Editing an antibody Fv against a Mesorhizobium DUF982 protein

The starting design was a 227-residue antibody Fv that sat across a helical surface and a neighbouring loop of its target, a DUF982 domain-containing protein from Mesorhizobium. All structures and binding outcomes here are computed predictions, and none was measured in an experiment.

Target sequence: MHWFDRVSVREIATGQTRGVNSVEAAIEEMQTWPKVGPKLRAAYPVCYGVVAGEEGFTVEQARAAFVAAAKEAKVLRAE

Starting design: VH: QVQLVQSGAEVKKPGASVKVSCKAFGYTNILYQMHWVRQAPGQGLEWVGWIAMYKGTTRYAQKFQGRVTMTRDTSISTAYMELSRLRSDDTAVYYCARFNLPLSGSLDSWGQGTMVTVSS VL: DIQMTQSPSSVSASVGDRVTIACQASQYIDDALNWYQQRPGKAPQLLIYAASTLYSGVPSRFSGSGSGTDFTLTINSLQPEDFATYYCQQSEYQDLTFGGGTKLEIK

Predicted complex (target, then binder):
């Protein structure tokens, strides 16, 4: 598990707030978003790079990419 | 390196059900969607739906809602698609394919296909 | 629901020819368009993703262009193995849709 500080998002299926605390959970949540916008497309290489242990990718980069994708998807919630 | 291997051809009567399997080899994790696409003889490609391999979340094309069920067994890296109340226009090759969001939501790996024939 | 329209439905060409296949989306899909080749009796194979990026191992005689609603696949200097059916597919939404296909036949 690649842990990061919590990001709160609206879960599309339920409308309820979900706390996302890892790169793995971020990938799982992004998979539920119906539209594949440019921020979401950009987030996947970073997140999968972290999970794969590829050099040049950090958990902080993955978190930032996930936040940008969540803003684009209009699911980001305040902490 | 990655490979999807599907179960063998099926011959069914109208009203029956069919369950097709798709086993994944060479994958390092289960953080992906498996999509199912069918192709009737001489026809184009038709999207059936997807299953997220890790959580089991599913989404089906409206045409198949109520007749299709997608499941998976993560312990053997296998996805399943079951189609019920079969009719003759369900005769098709059924493909599984991996959805690759880093590659712009392309289906970058396909199974060999499973022919399902529905006849009286 | 995004409709994908391919044209032509079929084309006859000779080895060495240049062929262009068109794909049109019923609404704006940015560059979220992928191309597949399907040889007879085989599963489709990814050729191009993100409208213009060649998938690994795809020969450079294949190219893609377009954005928004209008896209083209171009095959320069056709080879015998290029005679197949070609499909476009949108991925702006995860409820995927495919074009009707373009069959490329030897003249």
């Amino acid at each position: 598990m690649h842990w990061f500080d919590r990001v709160s998002v609206r879960e599309i299926a339920t409308g309820q707030t979900r706390g996302v605390n890892s790169v793995e959970a971020a990938i799982e949540e992004m998979q539920t978003w119906p539209k594949v916008g440019p921020k979401l497309r950009a987030a996947y290489p970073v997140c999968y790079g972290v999970v794969a242990g590829e050099e040049g990718f950090t958990v902080e980069q993955a978190r930032a990419a996930f936040v940008a994708a969540a803003k684009e998807a209009k699911v980001l919630r305040a902490e | 390196q990655v490979q999807l291997v599907q179960s063998g051809a099926e011959v069914k009567k109208p009203g029956a059900s069919v369950k097709v399997s798709c086993k994944a080899f060479g994958y390092t994790n289960i953080l992906y969607q498996m999509h199912w696409v069918r192709q009737a003889p001489g026809q184009g490609l038709e999207w059936v739906g997807w299953i997220a391999m890790y959580k089991g979340t599913t989404r089906y094309a409206q045409k198949f809602q109520g007749r299709v069920t997608m499941t998976r067994d993560t312990s053997i890296s296998t996805a399943y698609m079951e189609l019920s109340r079969l009719r003759s226009d369900d005769t098709a090759v059924y493909y599984c394919a991996r959805f690759n969001l880093p590659l712009s939501g392309s289906l970058d790996s396909w199974g060999q296909g499973t022919m399902v024939t529905v006849s009286s | 629901d995004i409709q994908m329209t391919q044209s032509p439905s079929s084309v006859s060409a000779s080895v060495g020819d240049r062929v262009t296949i068109a794909c049109q989306a019923s609404q704006y899909i940015d560059d979220a368009l992928n191309w597949y080749q399907q040889r007879p009796g085989k599963a489709p194979q990814l050729l191009i993703y993100a409208a213009s990026t060649l998938y690994s191992g795809v020969p450079s005689r294949f190219s893609g262009s377009g954005s928004g609603t209008d896209f083209t696949l171009t095959i320069n200097s056709l080879q015998p193995e290029d005679f197949a059916t070609y499909y476009c597919q949108q991925s702006e939404y995860q409820d995927l849709t495919f074009g009707g296909g373009t069959k490329l036949e030897i003249k």

Residues are numbered sequentially along each chain, without an antibody numbering scheme.

Heavy-chain L31 rested against target I27, Y48 and V51, while heavy-chain Q33 hydrogen-bonded to the backbone of target Q31. Heavy-chain Y54 and K55 lay against target E28, and heavy-chain L101 and P102 together covered target V36, Y44 and Y48. Light-chain E92, Y93 and Q94 met the target loop around K35, and light-chain D30 and E92 formed salt bridges with target R41. Each variant was made from the best design so far, the incumbent, and compared with it.

The first edit was heavy-chain L101→H, in CDR-H3, where the leucine touched target V36 and Y44. When binding was evaluated, the edit was predicted to help, and this variant became the incumbent. Histidine lay against target Q31, Y44 and Y48 and hydrogen-bonded to Y48. A compact polar ring probably suited these neighbours, which offer both packing surface and hydrogen-bond partners.

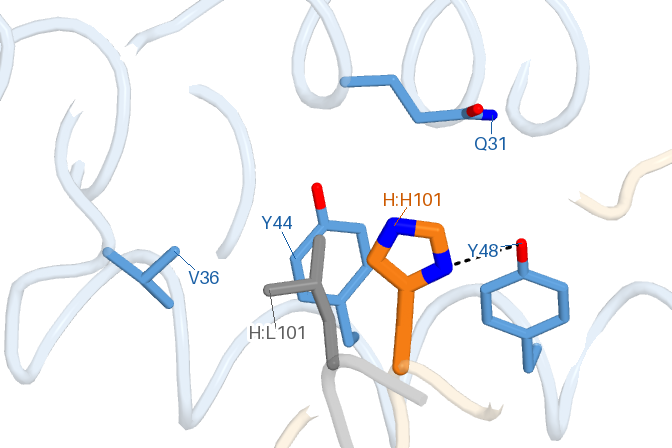
Heavy-chain L101→H is shown with the old side chain in gray, the new one in orange, and target Q31, V36, Y44 and Y48 in blue. Only one of the repeated predictions is pictured each time, with dashes for its possible hydrogen bonds; the text counts only contacts that most of the models share.

Next door, heavy-chain P102→A replaced a proline resting on target P45 and Y48. With alanine introduced, the predicted verdict for binding was impairment, so proline stayed. Alanine kept no consistent contact with the target, probably because its methyl group was too short to reach.

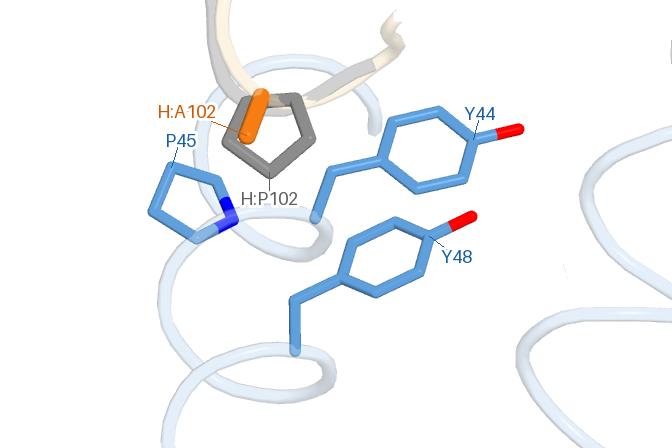
Heavy-chain P102→A is shown with target Y44, P45 and Y48.

In CDR-H2, heavy-chain K55→F replaced a lysine that touched target E28 and sat near the like charge of target R18. Binding-wise, the variant was predicted to be impaired, and it was dropped. Phenylalanine contacted target E24 and E28, while heavy-chain L31 lost touch with E28. The charge conflict was gone, but a large nonpolar ring was probably a poor partner for glutamates.

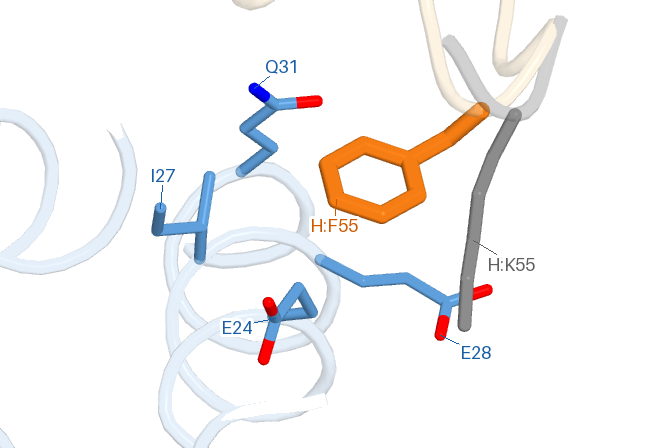
Heavy-chain K55→F is shown with target E24, I27, E28 and Q31, with the old binder overlaid on the new pose.

Heavy-chain L31→G removed a CDR-H1 side chain that now touched target E24, E28 and V51, at a position that also made a backbone hydrogen bond to target Y48. Per the model, binding moved sharply downward, and leucine was retained. The binder could no longer be placed reliably on the target. Leucine probably served as an anchor, and glycine may also have made the loop too flexible.

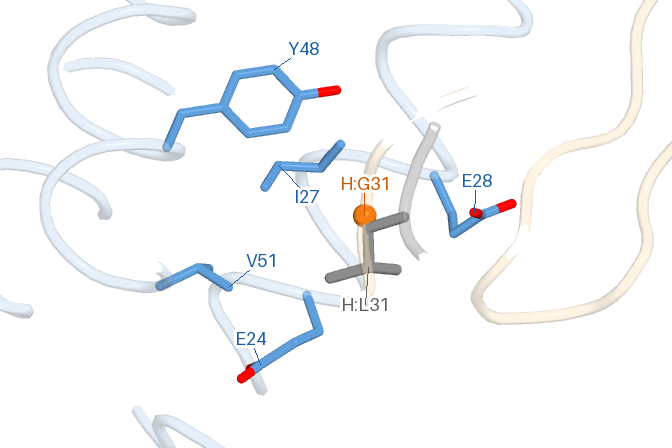
Heavy-chain L31→G is shown with target E24, I27, E28, Y48 and V51.

Heavy-chain P102→L again replaced the proline beside target P45 and Y48. There was reason to expect stronger binding, and the edit joined heavy-chain H101 in the incumbent. Leucine kept the proline's partners and added target Y44. Taken with the alanine result, this suggested that the patch rewarded a nonpolar side chain with more reach.

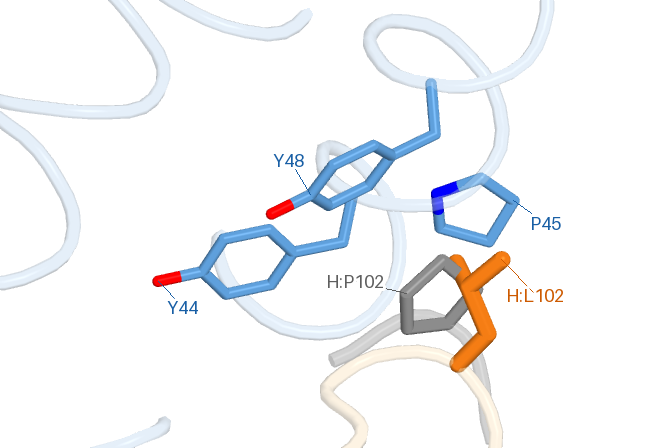
Heavy-chain P102→L is shown with target Y44, P45 and Y48.

In CDR-L3, light-chain Y93→H changed a tyrosine that lay against target K35. The model said this weakened the interface, so the incumbent stood. Histidine touched target P34 instead of K35. The smaller, more polar ring may have given up packing along the lysine for too little in return.

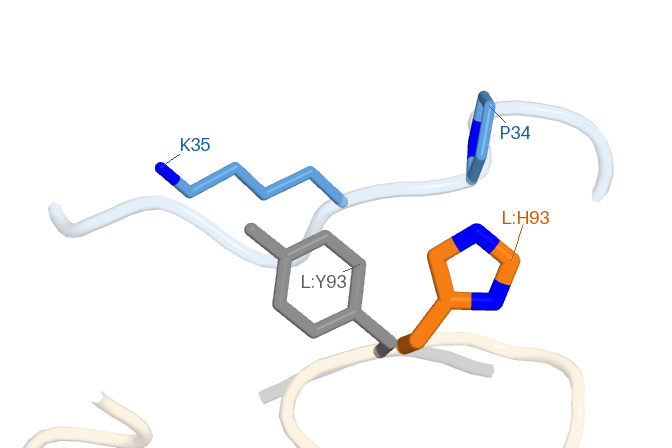
Light-chain Y93→H is shown with target P34 and K35.

Heavy-chain K55→S returned to the lysine that touched target E28 near target R18. On evaluation, the edit helped predicted binding, and it was carried forward. Serine hydrogen-bonded to target E28, and light-chain Q94 gained a hydrogen bond to the backbone of target M30. Like phenylalanine, serine removed the positive charge, so its advantage probably lay in its small size and a hydroxyl that could pair with the glutamate.

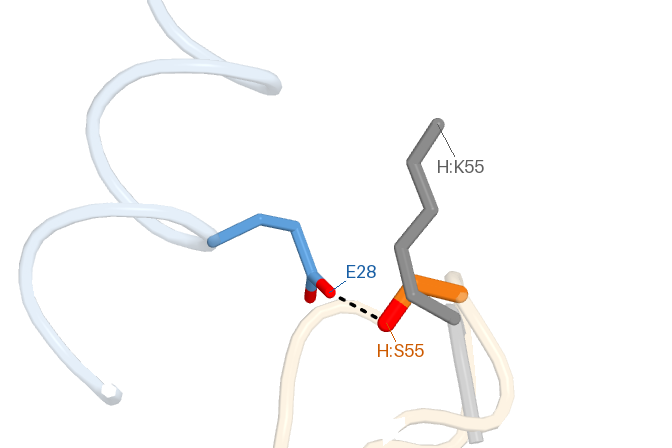
Heavy-chain K55→S is shown with target E28.

Heavy-chain Q33→H altered a CDR-H1 glutamine that both touched and hydrogen-bonded to target Q31. Once histidine was introduced, the computed verdict was a large impairment, and the edit was discarded. Histidine preserved both interactions, but light-chain Q94 lost its bond to the target M30 backbone and traded packing on target Q31 and V36 for T32. The local contacts did not explain the drop, though the rigid ring may have disturbed the light chain's fit.

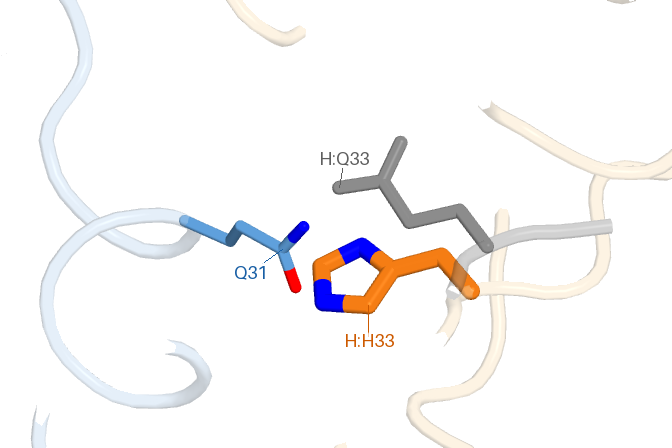
Heavy-chain Q33→H is shown with target Q31.

Heavy-chain H101→L restored the starting residue where histidine now hydrogen-bonded to target Q31 and rested against Y44 and Y48. In predicted binding, this variant was greatly impaired, so histidine stayed. Leucine went back to target V36 and Y44, and heavy-chain Q33 lost its hydrogen bond to target Q31. Nonpolar packing alone appeared insufficient here.

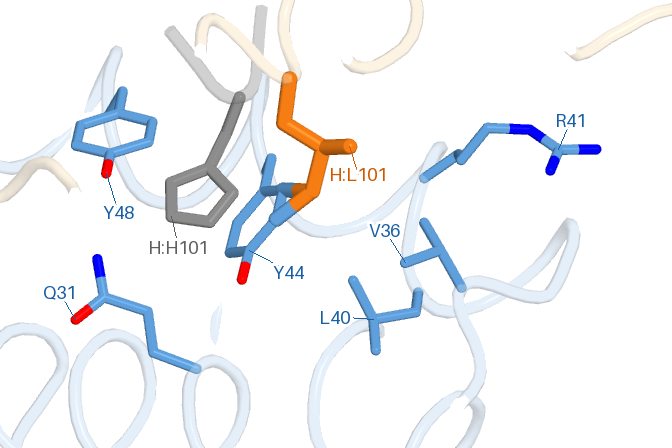
Heavy-chain H101→L is shown with target Q31, V36, L40, R41, Y44 and Y48.

Heavy-chain H101→F exchanged the same histidine, among target Q31, Y44 and Y48, for another aromatic residue. Per the model, binding fell far below that of the incumbent, which was kept. Phenylalanine touched target Q31 and Y44, but the hydrogen bonds to Q31 from heavy-chain positions 101 and 33 disappeared. Since neither leucine nor phenylalanine could stand in, histidine's ring nitrogens were probably what mattered.

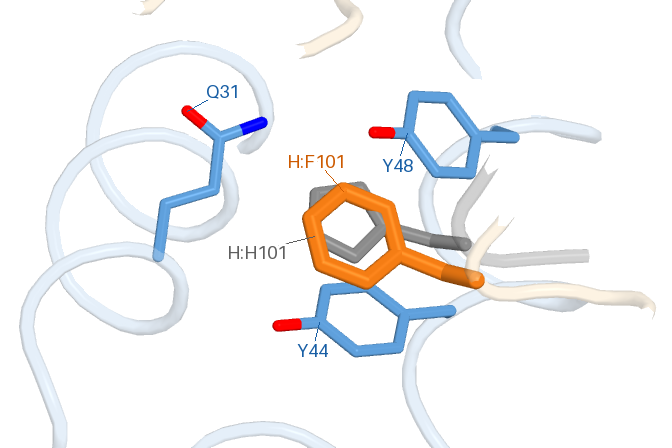
Heavy-chain H101→F is shown with target Q31, Y44 and Y48.

Heavy-chain Y32→H changed a CDR-H1 tyrosine that only grazed target Q31 and Y48. The prediction gave reason to expect much weaker binding, and tyrosine remained. Histidine just brushed target Y48. Meanwhile, heavy-chain L31 and Q33 lost their hydrogen bonds to target Y48 and Q31 respectively, and light-chain D30 lost its salt bridge to target R41. The tyrosine may have been holding its neighbours in position, a job that needs little direct contact with the target.

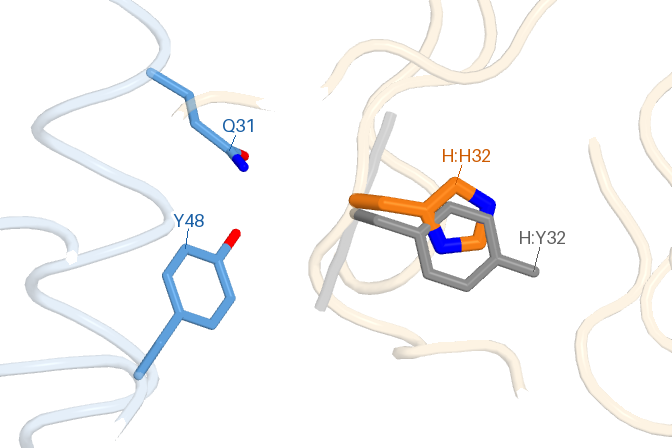
Heavy-chain Y32→H is shown with target Q31 and Y48.

Heavy-chain L102→P put proline back where leucine spanned target Y44, P45 and Y48. According to the model, the interface weakened, and leucine was kept. Proline reached only target P45 and Y48, while heavy-chain H101 switched its hydrogen bonding from target Q31 to Y44 and Y48. Those bonds apparently did not make up for the leucine's broader packing.

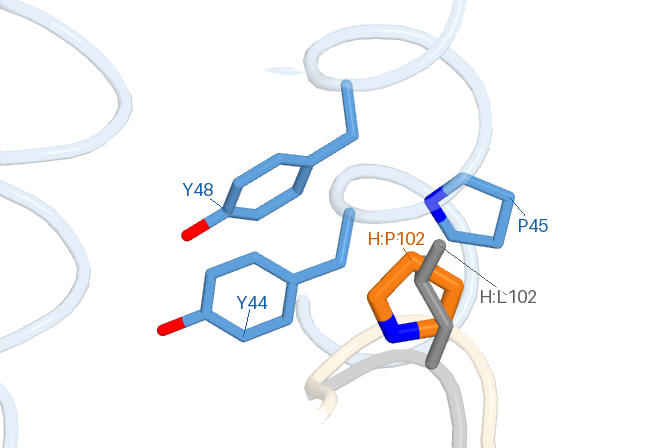
Heavy-chain L102→P is shown with target Y44, P45 and Y48.

Light-chain S91→M lengthened a CDR-L3 side chain that had only marginal contact with target V36. When evaluated, the edit hurt predicted binding badly and was not retained. Methionine did settle against target V36, but heavy-chain Q33 and H101 lost their hydrogen bonds to target Q31, and the salt bridge with target R41 passed from light-chain D30 to D31. The added bulk may have pushed the surrounding interface out of place.

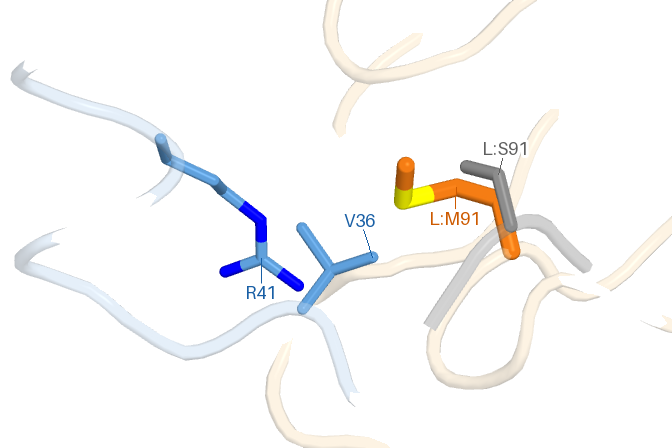
Light-chain S91→M is shown with target V36 and R41.

Heavy-chain S55→H replaced the serine that hydrogen-bonded to target E28. With this edit in place, the modelled verdict was impairment, so serine stayed. Histidine touched target E28 without the hydrogen bond, and light-chain Q94 lost its bond to the target M30 backbone. As with lysine and phenylalanine, leaning a large side chain on the glutamate seemed less useful than bonding to it with a small one.

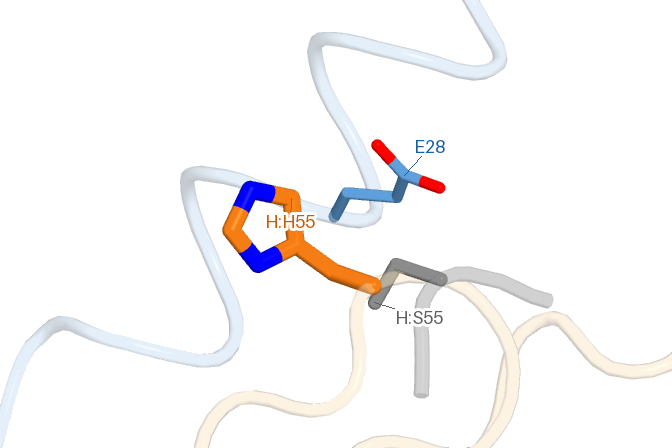
Heavy-chain S55→H is shown with target E28.

Light-chain S91→V put a branched side chain in place of the serine that skimmed target V36. As for binding, the variant was predicted to be impaired and was set aside. Valine also scarcely reached target V36, and heavy-chain H101 moved its hydrogen bond from target Q31 to Y44. The penalty was smaller than for methionine, consistent with limited room at this position, although losing the hydroxyl could also have mattered.

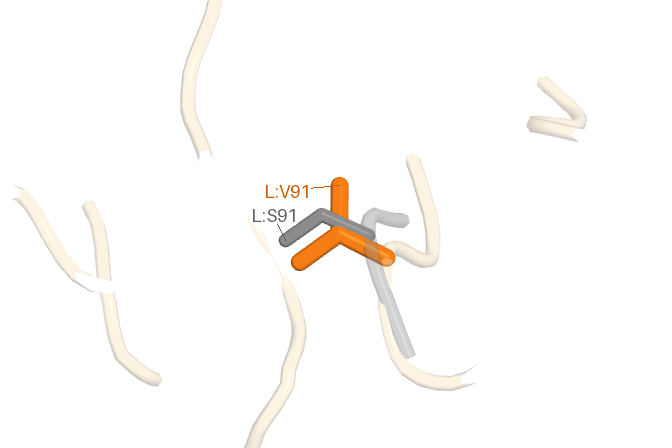
Light-chain S91→V is shown with no target residue near enough to be drawn.

Light-chain Y93→L replaced the tyrosine resting on target K35 with an aliphatic residue. Per the model, binding moved sharply upward, and the variant became the incumbent. Leucine itself had no lasting contact with the target, but the binder shifted its pose. Heavy-chain N29 now met target Y48, and heavy-chain L31 gained contact with target I27 and a backbone hydrogen bond to target Q31. Heavy-chain Q33 let go of that glutamine, and heavy-chain H101 lost its hydrogen bond to it. The benefit was probably indirect: tyrosine and histidine both engaged the target loop, whereas leucine may have freed the Fv to seat CDR-H1 better.

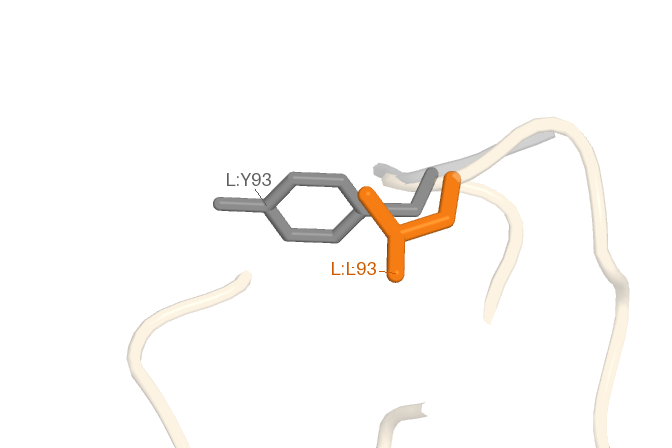
Light-chain Y93→L is shown with the old binder overlaid on the new pose and no target residue near enough to be drawn.

That variant was the best overall, carrying heavy-chain K55→S, L101→H and P102→L together with light-chain Y93→L. It was predicted to bind far better than the starting design, and its interface was modelled with confidence.

Final design: VH: QVQLVQSGAEVKKPGASVKVSCKAFGYTNILYQMHWVRQAPGQGLEWVGWIAMYSGTTRYAQKFQGRVTMTRDTSISTAYMELSRLRSDDTAVYYCARFNHLLSGSLDSWGQGTMVTVSS VL: DIQMTQSPSSVSASVGDRVTIACQASQYIDDALNWYQQRPGKAPQLLIYAASTLYSGVPSRFSGSGSGTDFTLTINSLQPEDFATYYCQQSELQDLTFGGGTKLEIK

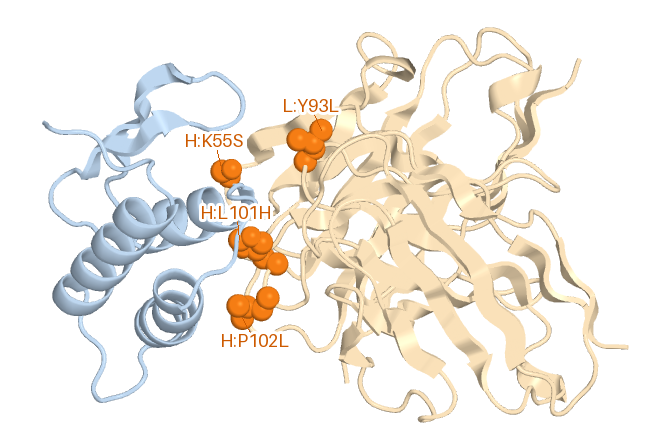
The whole final complex is shown with the target in pale blue, the binder in pale orange, and side chains that differ from the start as orange spheres.

For this target, the predictions favored an interface carried mainly by the heavy chain, with nonpolar side chains long enough to reach the helices. In the final pose, heavy-chain L31 lay against target E24, I27, Y48 and V51, and heavy-chain L102 against target R41 and Y44. Heavy-chain position 101 did best with a ring that could both pack and hydrogen-bond, and its histidine ended up bonded to target Y44 and the backbone of M30 and W33. At target E28, a small hydrogen-bond donor was preferred at heavy-chain position 55, beside the packing of heavy-chain Y54. Light-chain D30 added a salt bridge to target K35, and light-chain Q94 a hydrogen bond to the target T32 backbone, while light-chain position 93 did better with leucine than with either ring.

The predictions argued against shrinking heavy-chain positions 31 or 102, putting rings at 55, making 101 purely nonpolar, or placing larger nonpolar residues at light-chain position 91. They also disfavored histidine in place of heavy-chain Y32 or Q33, where the direct contacts changed little but others around them were lost.